Q: The target is a DNA-binding ferritin-like protein from Mycoplasmatota.

Target sequence: MKNIQLLRTLEATLILMQLKVKNFHWNLKGEDFFEIHEQLDKFYDDVVEQMDALAEKIVMLDSVAIGNFKETLDLSLIKEAESAKVNEKLVFSQIASDLKTILTFLETNATEWNILVQPVIDELIIFAHTWKWKFKASLGE

Starting minibinder: QPLSDIPPDEMTYQQKMARLIQLLEEGTLEQFEAYKFAMRGDPAFAQLVAKGIKLRKRLRGLE

A: All structures and outcomes here are computed predictions, and none has been confirmed by experiment.

Q: What does L55F do in the binder's third helix?

A: It is predicted to impair binding. Neither the starting design nor the mutant can be placed reliably on the target, so contacts offer no explanation. The start remains the baseline.

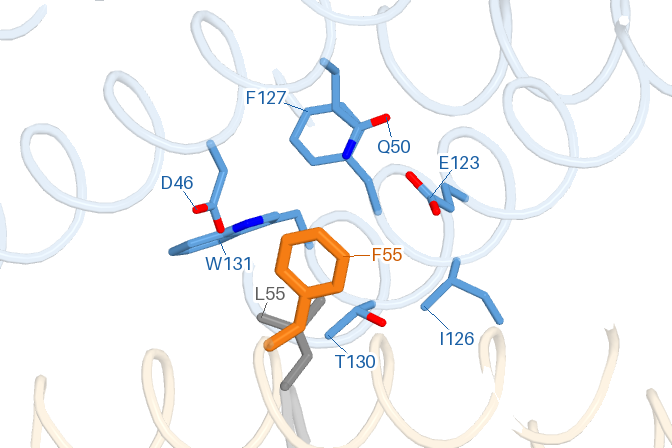
L55F, with the old side chain gray, the new one orange, and target residues, including Ile126, Phe127 and Thr130, blue. Throughout, dashed lines are the polar contacts of just the one model drawn; some don't hold up in repeat predictions, and the text doesn't count them.

Q: And E63Q, at the binder's tail?

A: Computed binding is essentially unchanged. The replacement removes a negative charge, but the docking stays uncertain, and Glu63 is kept.

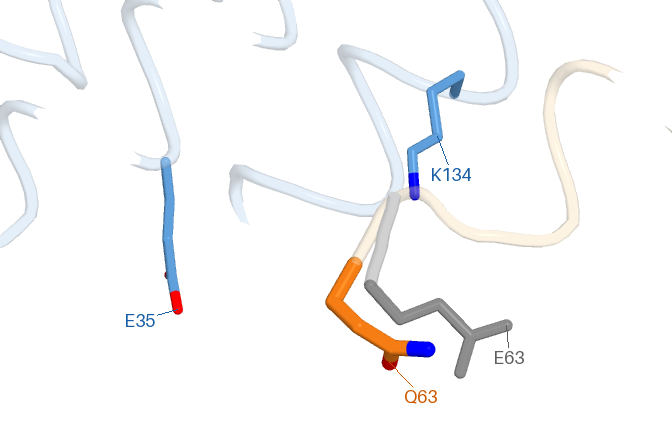
E63Q with target Glu35 and Lys134.

Q: What about a smaller side chain at 55, with L55V?

A: This mutant is inferior by the score. Valine suits helices less well than leucine, which might contribute, but neither version has dependable contacts to compare.

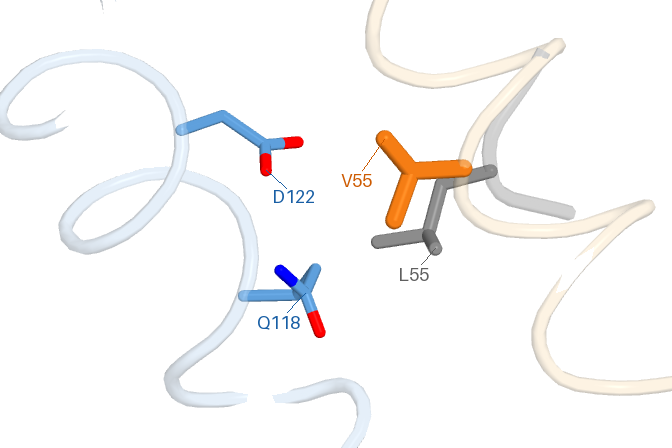
L55V with target Gln118 and Asp122, the old binder laid onto the new pose.

Q: How does Y13F fare in the first helix?

A: It is expected to reduce affinity. Binder Tyr13 loses its hydroxyl, though with both placements uncertain, no particular lost bond can be blamed.

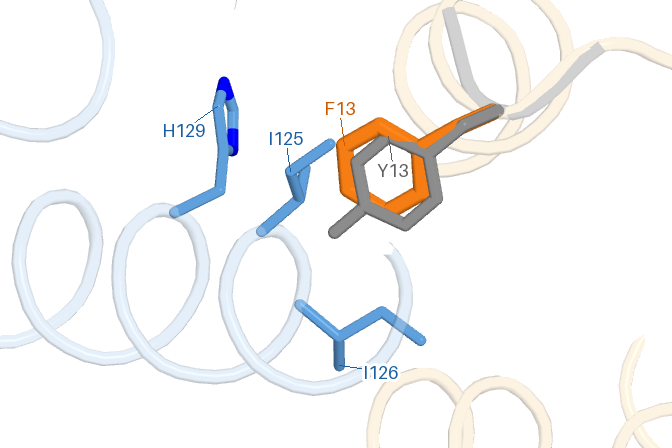
Y13F with target Ile125, Ile126 and His129, the old binder laid onto the new pose.

Q: And L24W, further along that helix?

A: Computed binding goes down. Tryptophan is much bulkier than leucine, but there is still no trustworthy model of the complex to show whether size is the cause.

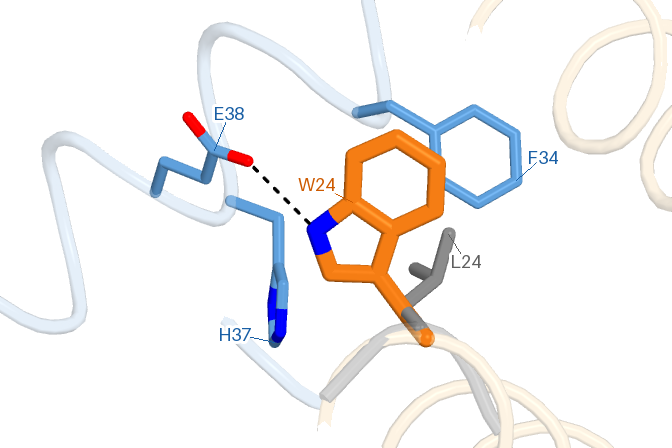
L24W with target Phe34, His37 and Glu38, the old binder laid onto the new pose.

Q: What happens with L59A in the third helix?

A: It is predicted to improve binding, and becomes the baseline. With Leu59 the binder has no reliable placement; with Ala59 it has one, and the alanine rests against target Lys134. A small, helix-friendly side chain may let the helix settle closer to the target.

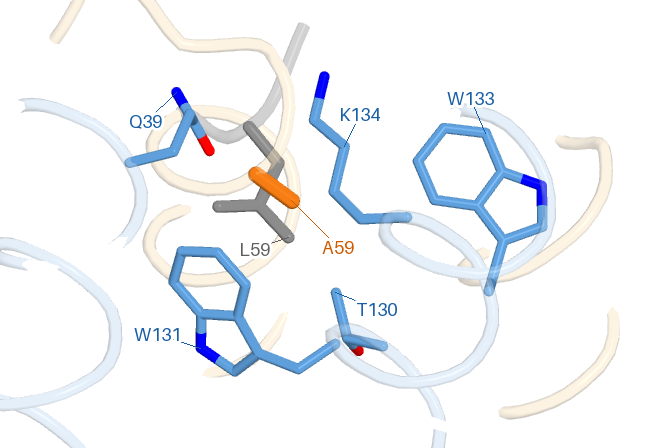
L59A with target Thr130, Trp131, Trp133 and Lys134.

Q: What does M17K do on that background?

A: It is predicted to weaken binding sharply. Met17, in the binder's first helix, lies against target Asp122, whereas the mutant cannot be docked with confidence. Lysine might seem a natural partner for aspartate, but the position appears to need methionine's nonpolar packing more than a charge.

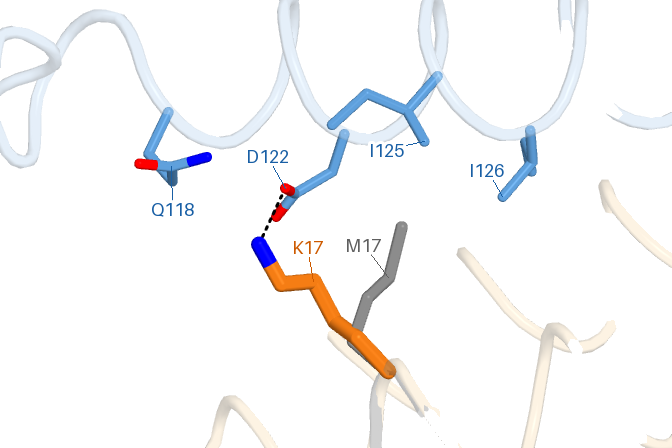
M17K with target Gln118, Asp122, Ile125 and Ile126.

Q: And R60P, near the end of the third helix?

A: The replacement is inferior by the score. Binder Arg60 has no consistent partner, while Pro60 touches target Gln39 and Lys134 and makes a backbone hydrogen bond to Lys134. Those added contacts do not explain the decline; proline may distort the end of the helix.

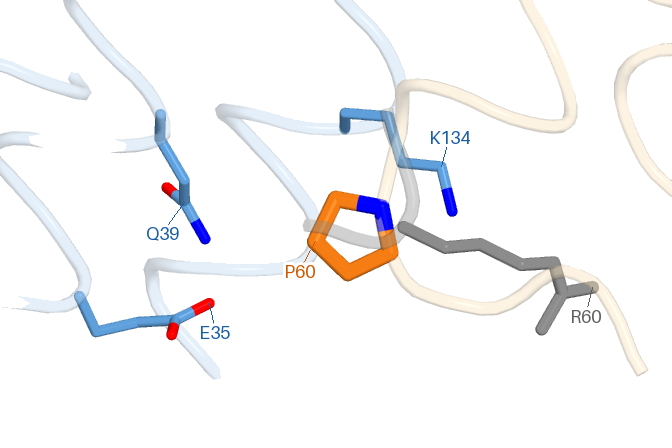
R60P with target Glu35, Gln39 and Lys134.

Q: How does L24S compare with the baseline?

A: Computed binding goes down steeply. Binder Leu24 now sits against target Ile126, and with serine the placement becomes uncertain. A short polar group probably cannot cover that hydrophobic side chain.

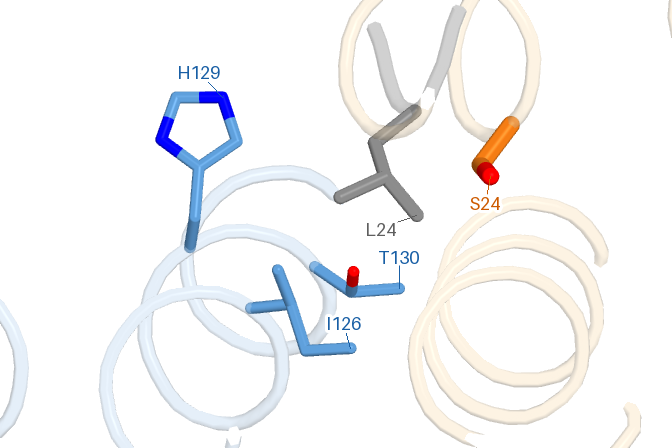
L24S with target Ile126, His129 and Thr130, the mutant laid onto the baseline's pose.

Q: What about L48K in the third helix?

A: It is expected to reduce affinity greatly. Binder Leu48 nestles among target Asp122, Glu123 and Ile126, and the lysine mutant has no well-defined binding mode. Despite the two acids nearby, nonpolar contact with Ile126 seems to matter more.

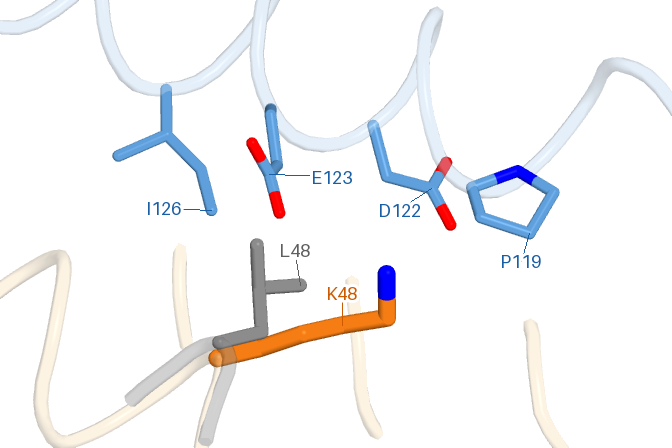
L48K with target Pro119, Asp122, Glu123 and Ile126.

Q: And histidine there, L48H?

A: This too is predicted to impair binding severely. Leucine's contacts with the same target residues give way to an uncertain docking. Histidine is mostly uncharged, which suggests that polarity or shape is enough to upset this site.

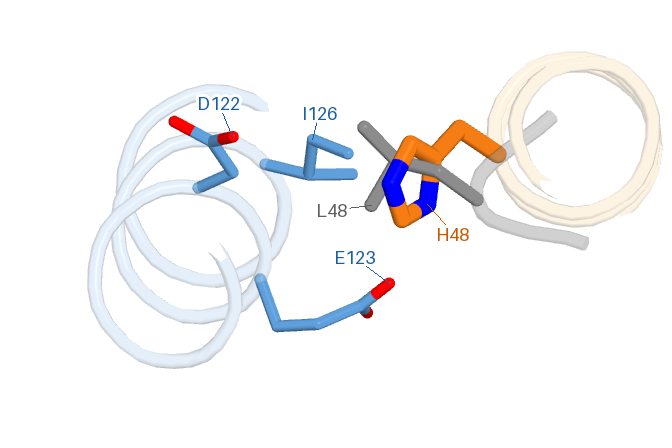
L48H with target Asp122, Glu123 and Ile126.

Q: What does L55M do?

A: It is predicted to weaken binding. Binder Leu55 and Met55 both meet target Ile126, Phe127 and Thr130, so the contacts alone do not account for it. Since phenylalanine and valine also trail leucine in the starting design, its particular branched shape may fit best.

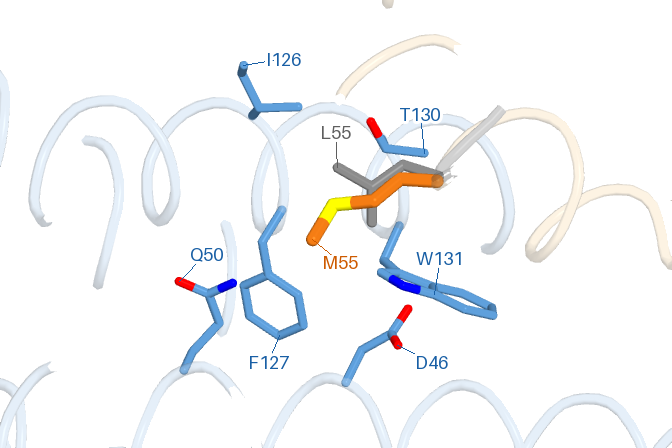
L55M with target Ile126, Phe127, Thr130 and Trp131.

Q: Back in the first helix, how does Y13M fare?

A: The mutant is far inferior by the score. Binder Tyr13 leans on target Asp122 and hydrogen-bonds to it; with methionine, no reliable arrangement emerges. Methionine, like phenylalanine earlier, lacks a hydroxyl, so donating a hydrogen bond to the aspartate may be what counts.

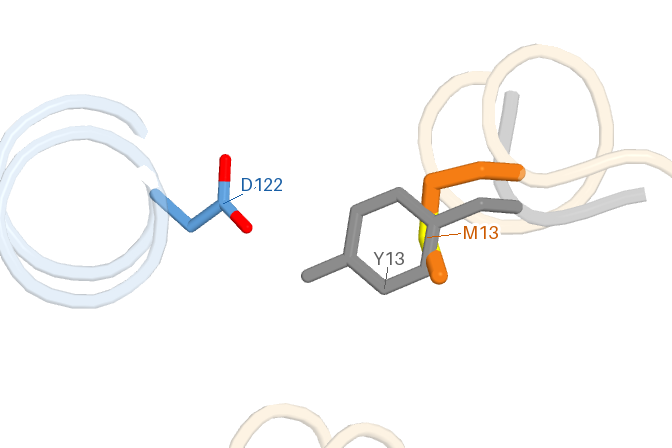
Y13M with target Asp122.

Q: And L20D, in the same helix?

A: A large drop in computed binding follows. Binder Leu20 presses against target Ile126, and the mutant's position on the target is unresolved. Burying a carboxylate beside isoleucine is likely costly, especially near the target's own acids.

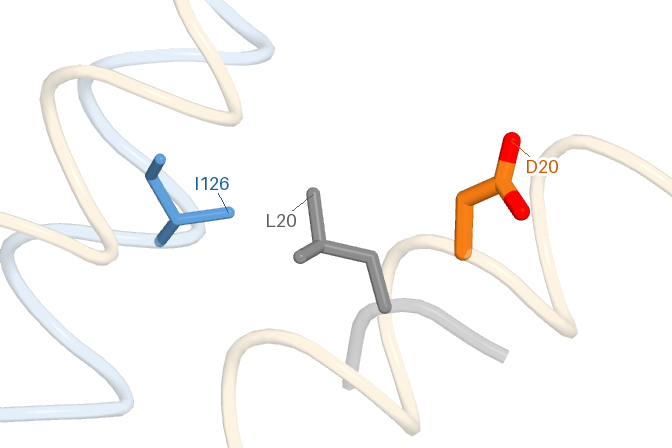
L20D with target Ile126, the mutant laid onto the baseline's pose.

Q: What about I21V next door?

A: It is expected to reduce affinity. Binder Ile21 touches target His129, while the valine version cannot be placed with certainty. Valine is only one carbon smaller, so that extra reach may help fill the interface.

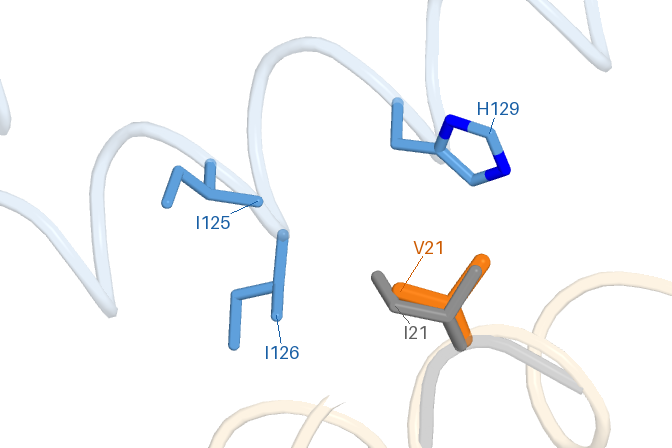
I21V with target Ile125, Ile126 and His129.

Q: What happens with R56F in the third helix?

A: It is predicted to strengthen binding greatly, making L59A+R56F the baseline. Binder Arg56 and Phe56 each only graze target Thr130, so direct contact does not explain the gain. The ring might stabilize the binder's own fold, or losing the positive charge might help.

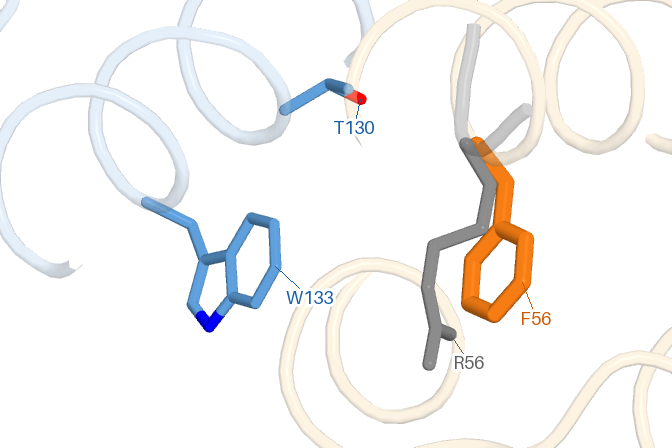
R56F with target Thr130 and Trp133.

Q: How does L24Y do against that baseline?

A: It is predicted to impair binding heavily. Binder Leu24 contacts target Ile126, but tyrosine leaves the docking in doubt. Taken with tryptophan and serine, this suggests a space suited to a medium-sized aliphatic side chain.

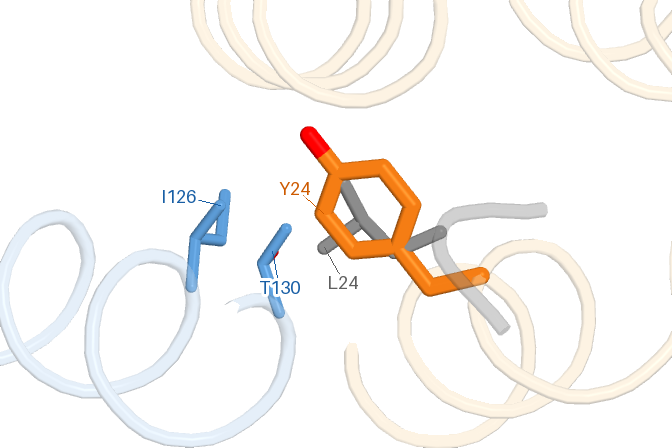
L24Y with target Ile126 and Thr130.

Q: And F32L, in the second helix?

A: The replacement is expected to enhance affinity, and it joins the baseline. Neither Phe32 nor Leu32 keeps contact with the target. Elsewhere, binder Met17 regains its contact with target Asp122, and binder Ala59 loses a backbone hydrogen bond to target Lys134. The effect is presumably indirect, perhaps through a shift in how the binder's helices fit together.

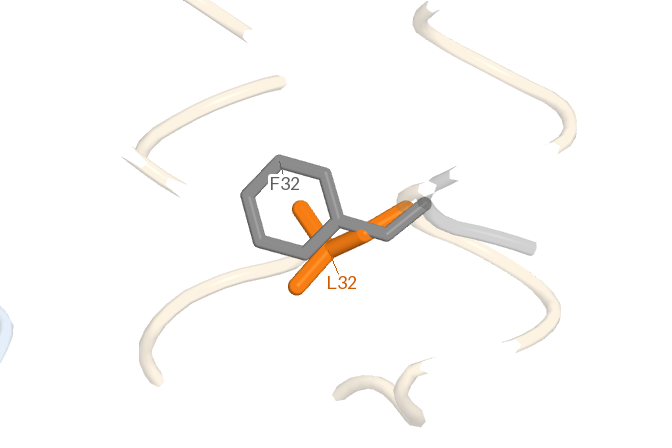
F32L, with no target residue close enough to be drawn.

Q: What does L48Y do?

A: Computed binding goes down a long way, so Leu48 stays. The leucine lies against target Asp122, Glu123 and Ile126, whereas the tyrosine mutant lacks a credible placement. Like lysine and histidine, tyrosine brings a polar group and a different shape to what seems a snug site for leucine.

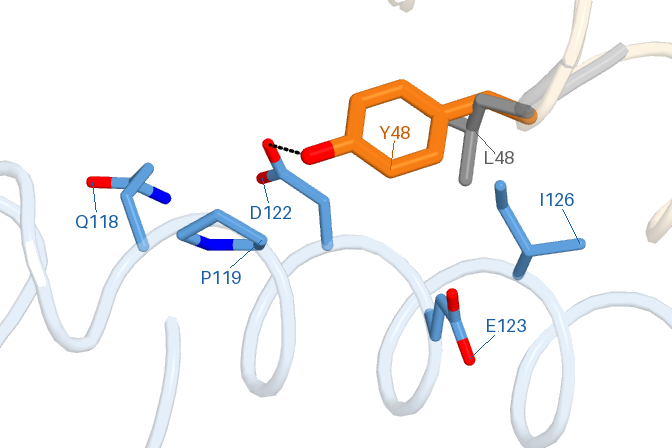
L48Y with target Pro119, Asp122, Glu123 and Ile126.

Q: Which design ranks best overall?

A: F32L+R56F+L59A, which is far superior to the start by the score and has a confidently predicted interface.

Its sequence: QPLSDIPPDEMTYQQKMARLIQLLEEGTLEQLEAYKFAMRGDPAFAQLVAKGIKLFKRARGLE

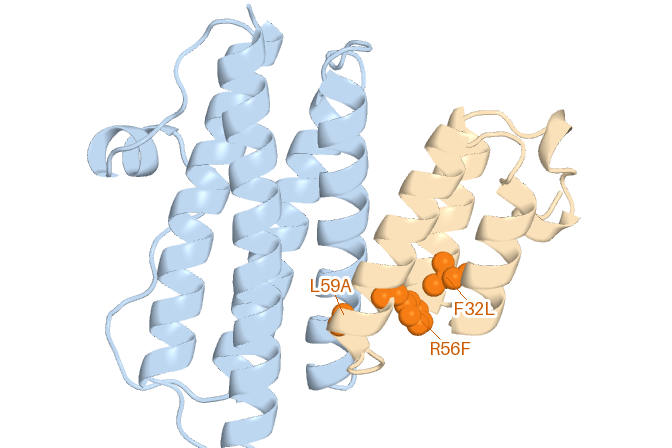
The whole final complex, with the target pale blue, the binder pale orange, and the side chains of F32L+R56F+L59A as orange spheres.

Q: What does this target want from a binder?

A: The predictions favor two binder helices, the first and third, closing around target Ile126 with Leu20, Leu24, Leu48 and Leu55. Leucine outranks every alternative tried at those positions. Beside them, nonpolar Met17 covers target Asp122 and Ile125, and Ile21 reaches target Ile125 and His129.

Polar contacts surround that core. Binder position 13 prefers tyrosine, which hydrogen-bonds to target Asp122. In the final model, binder Glu25 hydrogen-bonds to target His129 and Trp133, and binder Lys51, Arg58 and Glu63 form salt bridges with target Glu123, Asp46 and Lys42, respectively, though no mutant establishes what these are worth.

The predictions also favor a small alanine at binder position 59, against target Trp131 and Lys134, along with Phe56 and Leu32, which make little or no target contact. They disfavor proline at 60, charged or polar replacements in the core even when target acids lie close by, and either aromatic bulk or shorter side chains in place of the core's aliphatic residues.